Binder design against an Exiguobacterium oxidoreductase

Target, an oxidoreductase from Exiguobacterium: MKTGFIAITGATSGIGYAIAQTFIQKGYRVLLLGRRIDRLASLASDDVLIRQVAATDRAALDASLAEATEAFGPVEAIINNAGRMLLGQIETQDPAEWDEMFDVNALGVLHGMQAVLPSMVKRKTGTIINISSIAGKKTFADHAAYVGTKFAVHAMSENVRGEVASHGVRVMTIAPGVVETELLGHTTSDAIKDGYNEWKQSIDGGLDPQVVADTVLFAFEQPQYVNIREIVLAPTKQLD

Starting minibinder: DESLAELLERLREALKAVKDRNPGDKEKAEEELTEVVKSYLKEYLSRRPDPKARRLLLTIEVTVDVAN

Predicted structure:
Amino acid sequence: MKTGFIAITGATSGIGYAIAQTFIQKGYRVLLLGRRIDRLASLASDDVLIRQVAATDRAALDASLAEATEAFGPVEAIINNAGRMLLGQIETQDPAEWDEMFDVNALGVLHGMQAVLPSMVKRKTGTIINISSIAGKKTFADHAAYVGTKFAVHAMSENVRGEVASHGVRVMTIAPGVVETELLGHTTSDAIKDGYNEWKQSIDGGLDPQVVADTVLFAFEQPQYVNIREIVLAPTKQLD
Amino acid sequence: DESLAELLERLREALKAVKDRNPGDKEKAEEELTEVVKSYLKEYLSRRPDPKARRLLLTIEVTVDVAN
């Protein structure tokens, strides 16, 4: 007998899609959120709701969660995965790119957490999983704004975990190193993209998104009284 | 070199130990659980066809939430 559902933001991206597929295959009911939802059509079923929701659109997020609650029961977890990586040197980078990254990567996580917490706190159970990056723990060239957003995710996650732990609600952070996804493709500078790709080739490429998805599922499936606060994982050849 | 089945058994034992612990043993039980989780997850993920998953840098922090 199925109870509740898992919400996944940024479900159309490489990591988000892999997480969605993994949870569906495990038999969970899911709410899949993203902008390019045509890419999710093959995942459609009676146990899957798909909604076009930007991470920054709180009203649409709330409406989608209400719909999924009506269909599937209470939200058991949210996986805040939506993100943008727009690399650049601060002197010349378009400030609109900074606004976008902070809105999606940082504020989007806050919206996702706040949207589910009233229900989880009342029920004394639930799990929030925030997909961050090793860029939330250390800095990298051309990453100034992006690093700032991911450091914010780590800090906000730890603070919120402390707020809700006494209610039996878990808050977890998964911080992957380089992953084979479309994330770099959002960066507009060809020179920066070329340098990044040369570096990635020097370490034999990034992780398969499925590795991250398997990690998320493992952390979620531990007993509710166990909070795996943080998992940092990266390819062995990635020194940092 | 523990097998995945052996690590899974250790994980189940560590989870039970954390749940059933005596007062004063919490920190030790959580440390053991953390090490087992790290070992199990590293071995579990290394079964991926992707060679990069076979050798991962893992840093893991685990806590146990008080139920009452």

All structures here are computed, and each reported effect on binding comes from a calculation, not an experiment.

Round 1. The starting binder is altered by E61R, and its grip on the target is predicted to tighten. Binder E61 made backbone hydrogen bonds with target R229 and E230 and lay against R229. R61 instead pairs with target V232 and packs against it, so the binder's strand has slid into a new register along the target's strand. The gain may come from this realignment more than from the charge itself. E61R becomes the reference, the design on which further changes are made.

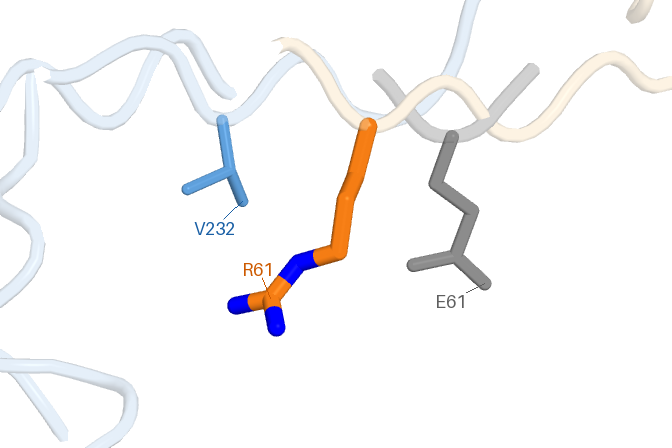
E61R near target V232, with the old binder laid onto the new pose; the old side chain is gray, the new one orange and the target blue. The close-ups each come from a single predicted structure, whose polar contacts are dashed; some don't hold up in repeat predictions, and the text doesn't count them.

Round 2. Should T59E be made, predicted recognition of the target stays about the same. Binder T59 paired with target A234, hydrogen-bonded to T236 and rested against L239. E59 pairs with target V232, as position 59 did at the start. In this background the return to the old register carries no clear cost. The reference stands.

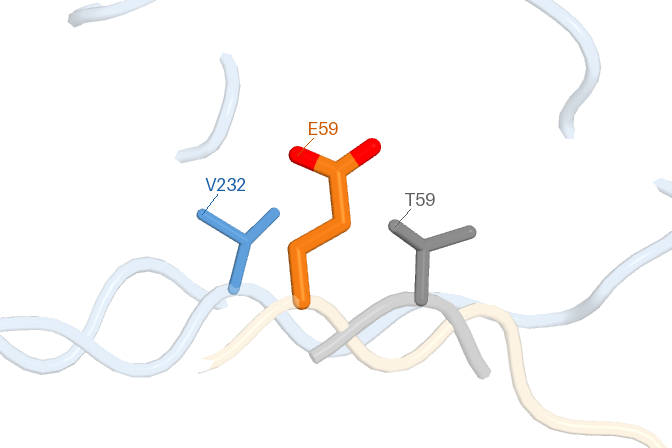
T59E near target V232, with the old binder laid onto the new pose.

Round 3. If the binder undergoes P49Q, the complex is expected to form more readily. Binder P49, in the loop after the second helix, had no steady contact. Q49 only grazes target V211, and binder R48 stops packing against target Q210. These contacts hardly explain the gain, though removing proline may let the loop settle more comfortably. P49Q is carried forward.

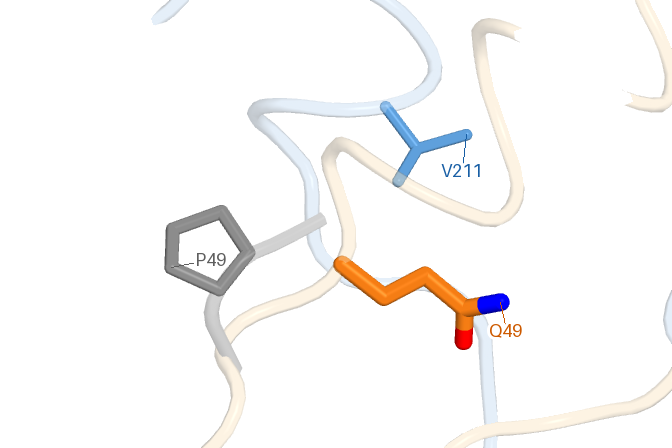
P49Q near target V211, with the old binder laid onto the new pose.

Round 4. Next to the reference, the R55E variant is predicted to bind about equally well. Neither side chain at this binder loop position holds a steady contact with the target, which is consistent with the charge reversal having little effect here. The change is not kept.

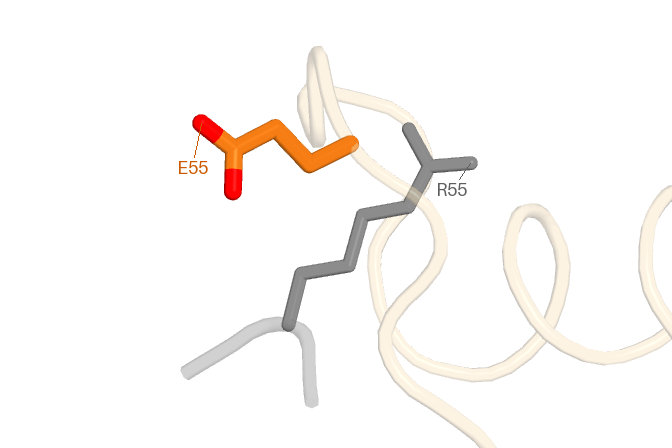
R55E, with the old binder laid onto the new pose and no target residue close enough to draw.

Round 5. With V66K, the modelled affinity falls. Binder V66, on the strand, brushed target Y225, while K66 finds no lasting partner. The pose shifts: binder L57 trades target T236 for A234, binder R55 takes over T236, and binder V18 leaves target Y225. This suggests a slip toward the starting register, which may matter more than the faint contact lost. The reference stands.

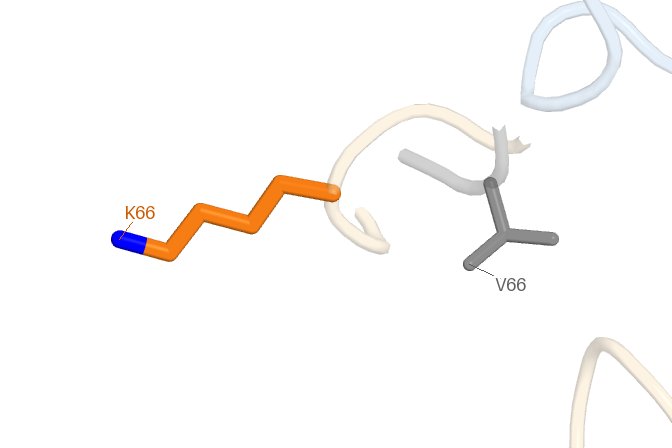
V66K, with the old binder laid onto the new pose and no target residue close enough to draw.

Round 6. Next is L45W+L56F, and the predicted outcome is a large loss of affinity. On the binder's second helix, W45 keeps the leucine's contacts with target V211 and D214 and adds T215. In the binder's loop, L56 fitted against target D204, G206, L207 and P235, but F56 retains only L207. The pose moves, and binder T59 loses its backbone bonds to target A234 and T236. The rings may be too bulky, though neither change can be blamed alone. Both are dropped.

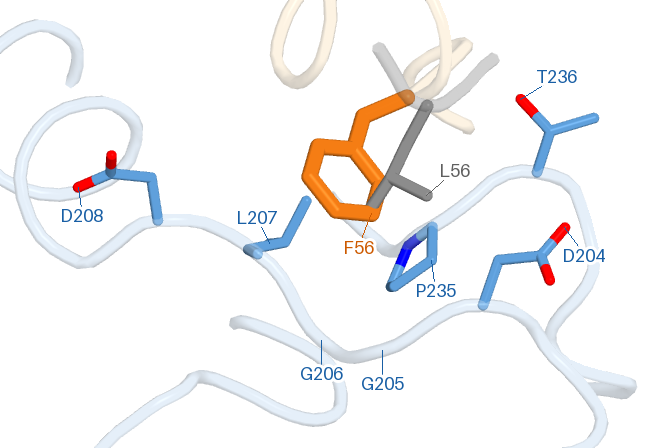
L56F beside target residues D204 to D208, P235 and T236.

Round 7. The binder is altered by Y40I+L45S, and its predicted grip loosens sharply. Binder Y40 lay against target F218, and binder L45 against target V211 and D214, all on one target helix. The variant has no reliable pose, so its contacts cannot be read. Losing an aromatic ring and a leucine together plausibly removes too much nonpolar cover from that helix. Neither change is kept.

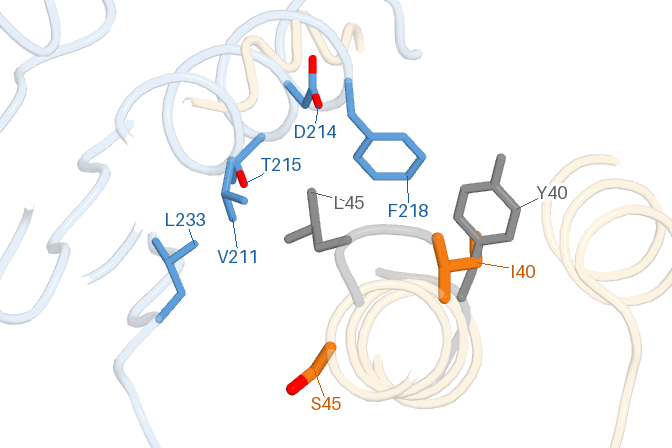
Y40I+L45S laid onto the earlier design's pose, with target V211, D214, T215, F218 and L233.

Round 8. Should R61K+N68K be made, recognition is expected to continue about unaltered. Binder K61 keeps the backbone pairing with target V232, and the binder's last residue has no steady contact as either asparagine or lysine. Another long, positive side chain thus seems able to stand in for arginine at 61. The reference stands.

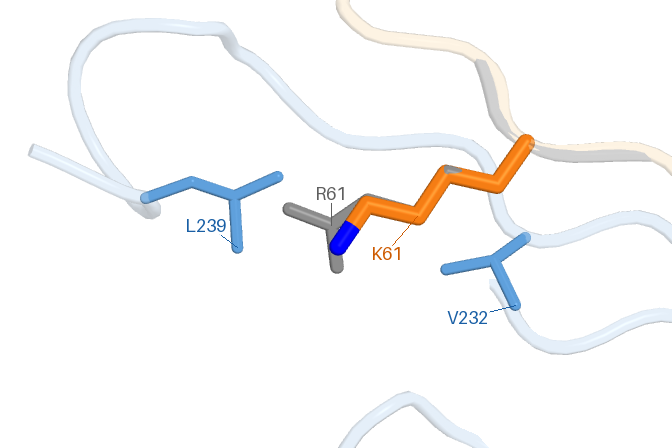
R61K near target V232 and L239.

Round 9. If the binder undergoes R48N, the complex is predicted to form about as readily. Binder R48, at the end of the second helix, made a salt bridge with target D214, which the shorter, neutral N48 scarcely reaches. The ion pair apparently contributes little, perhaps because water competes for both charges. The change is not kept.

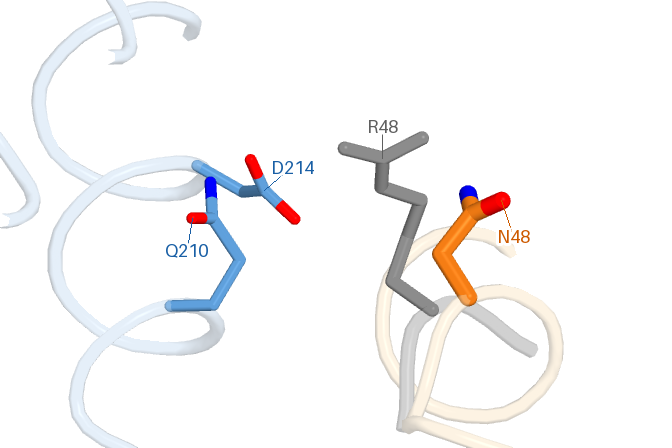
R48N near target Q210 and D214.

Round 10. Next to the reference, the I60V+D65N variant is predicted to bind better. On the binder's strand, V60 touches target I231, V232 and L233 as lightly as isoleucine did. N65 gives up the aspartate's salt bridges with target R161 and R229, but keeps the backbone pairing with N227 and hydrogen-bonds to R229. Binder L45 and L58 now both pack against target L233. Closer nonpolar packing may outweigh the lost ion pairs, although the credit cannot be divided between the changes. Both are carried forward.

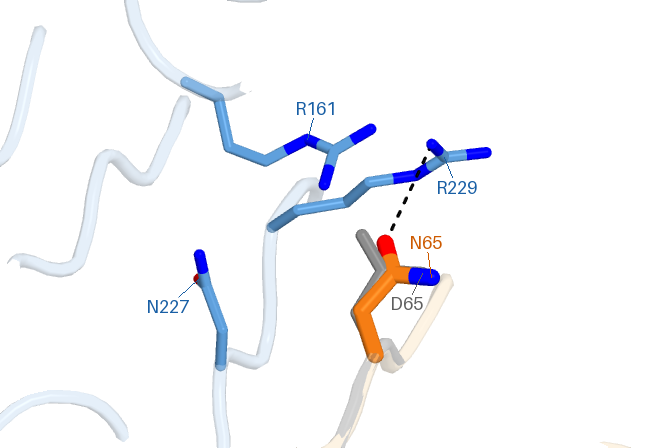
D65N near target R161, N227 and R229.

Round 11. With T59E, now made on the updated reference, predicted affinity falls steeply. Binder residue 59 again leaves target A234, T236 and L239 for V232. The pose shifts, binder R55 and L57 bond with target T236 and A234 respectively, and binder L45 loses target D214, T215 and L233. The same slip was tolerated in round 2, so it probably costs more now that there is better packing to lose. The reference stands.

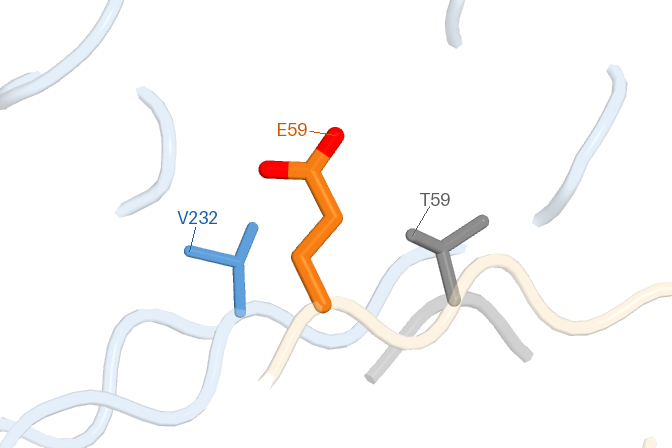
T59E near target V232, with the old binder laid onto the new pose.

Round 12. The change is T63S, and the predicted outcome is a large loss of affinity. Binder T63 paired with target R229 and E230 and packed against R229. S63 hydrogen-bonds to R229 but pairs with target N227, as in the starting register. As the pose moves, binder L45 loses target T215 and L233, and binder R54 loses its packing on target D204. Threonine's branched side chain favors strand structure, so its methyl group may help hold the alignment. T63 stays.

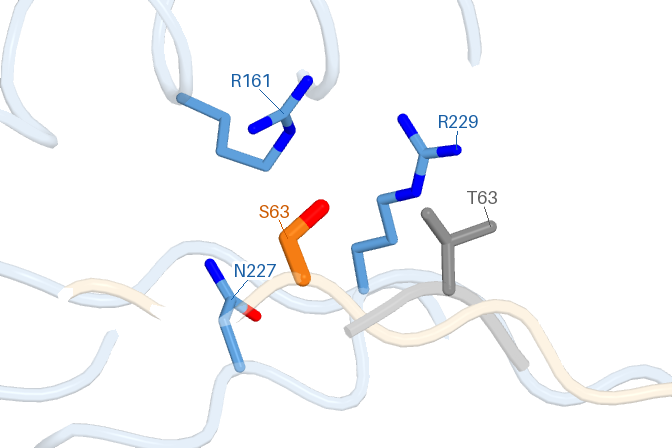
T63S near target R161, N227 and R229, with the old binder laid onto the new pose.

Round 13. The binder is altered by L15Q, and its modelled grip loosens. On the binder's first helix, Q15 keeps the leucine's packing against target P223 and backbone bond to Y225, and adds a hydrogen bond to Q222. Binder V62 loses target I231, while binder D50 is no longer close to the like-charged target D208. Neither the new bond nor the eased repulsion is enough, perhaps because a polar amide suits the proline's nonpolar ring less well than leucine. L15 stays.

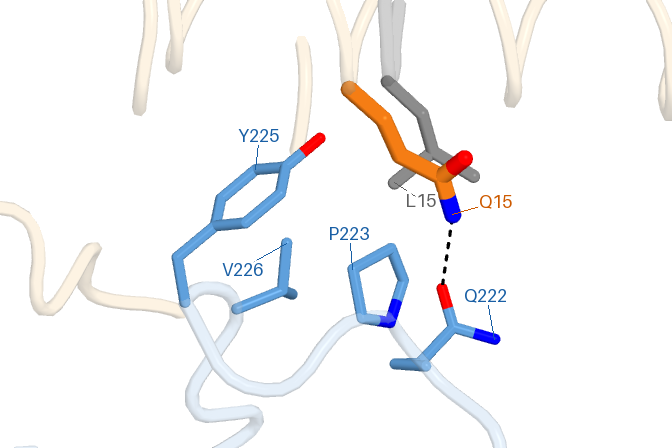
L15Q near target Q222, P223, Y225 and V226.

Round 14. Should R55E be made on the present reference, predicted recognition deteriorates greatly. Binder R55 had no steady contact, whereas E55 bonds through its backbone to target T236. Binder L57 and T59 pair with target A234 and V232, marking the old register, and the packing of binder L45 on target T215 and L233 and of binder R54 on target D204 disappears. Unlike in round 4, the change moves the pose, which probably accounts for the loss. It is dropped.

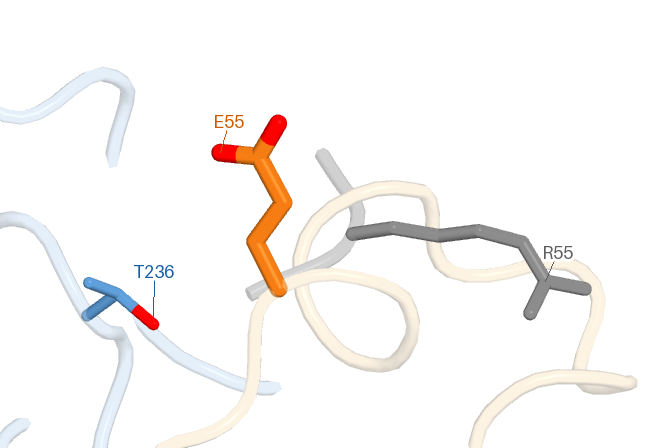
R55E near target T236, with the old binder laid onto the new pose.

Round 15. If the binder undergoes K19Y+V66E, the complex is expected to form less readily. Y19, on the binder's first helix, packs against target Y225 as the lysine did, while binder residue 66 moves from grazing Y225 to grazing target A165 and S166. The pose shifts. Binder L8, K16 and V37 gain contacts with target F218, Y225 and I228 respectively. Binder L15 loses its bond to target Y225, and binder V18 and L33 leave target Y225 and V226. This round cannot separate the two changes, and neither is kept.

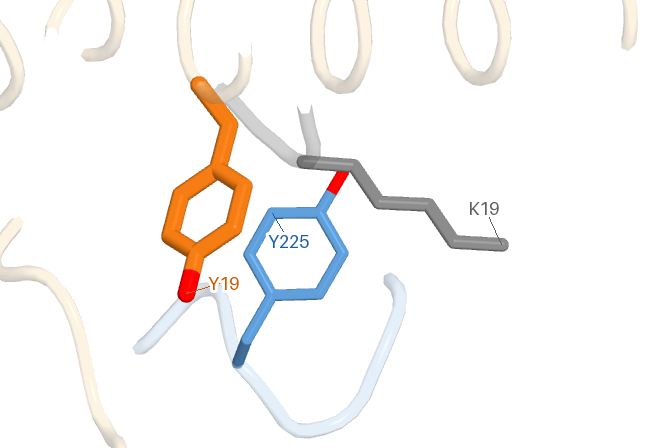
K19Y, from the double change, near target Y225.

Round 16. Next to the reference, the variant with K19Y alone is predicted to bind worse. Binder Y19 again meets target Y225, and the binder's helices gain and lose the same contacts as in round 15. V66E is therefore not needed for that rearrangement. The added ring seems to disturb the fit of binder L15, V18 and L33 around target Y225 and V226. The reference stands.

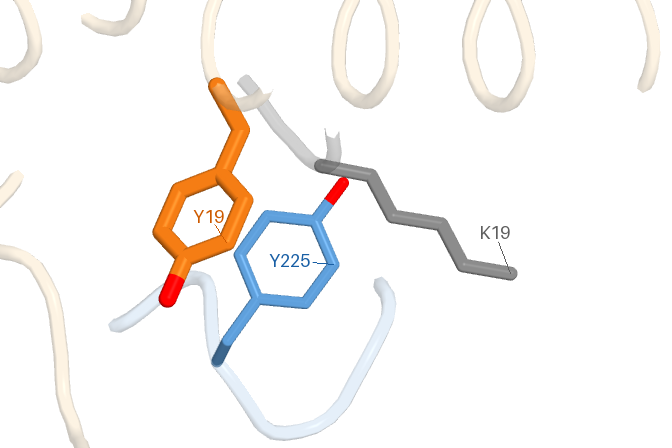
K19Y as a single change, near target Y225.

The best design overall is that of round 10, carrying P49Q+I60V+E61R+D65N. It is predicted to bind far better than the start, with a confidently modelled interface.

Final sequence: DESLAELLERLREALKAVKDRNPGDKEKAEEELTEVVKSYLKEYLSRRQDPKARRLLLTVRVTVNVAN

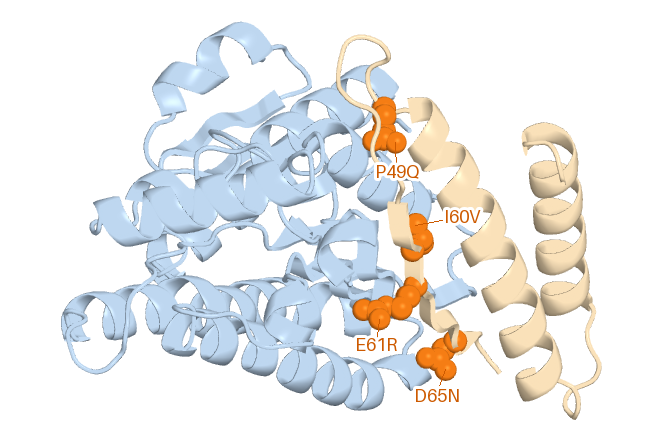
The whole final complex, with the target pale blue, the binder pale orange and the side chains that differ from the start as orange spheres.

For this target, the predictions favor a binder strand held in one particular register, with binder 59 paired to target A234, 61 to V232, 63 to R229 and E230, and 65 to N227. They favor threonine at binder 59 and 63, and arginine or lysine at 61. Valine at 60 and a neutral amide at 65 are supported as a pair, and glutamine is preferred to proline at 49.

Around that strand, the predictions favor a close nonpolar fit. Binder L11, V37, Y40 and L41 cover target F218, binder L45 spans target V211 to T215 and reaches L233, and binder L56 sits by target L207 and P235. At the far end, binder L15 meets target P223, while binder V18 and K19 meet target Y225. The salt bridges from binder 48 and 65 appear dispensable.

The predictions argue against enlarging binder 45 and 56 together, shrinking 40 and 45 together, and placing glutamine at 15 or tyrosine at 19. They also disfavor changes that let the strand slip back: serine at 63, lysine at 66 and, in the final background, glutamate at 55 or 59. Even a binder residue with no steady target contact can affect that alignment.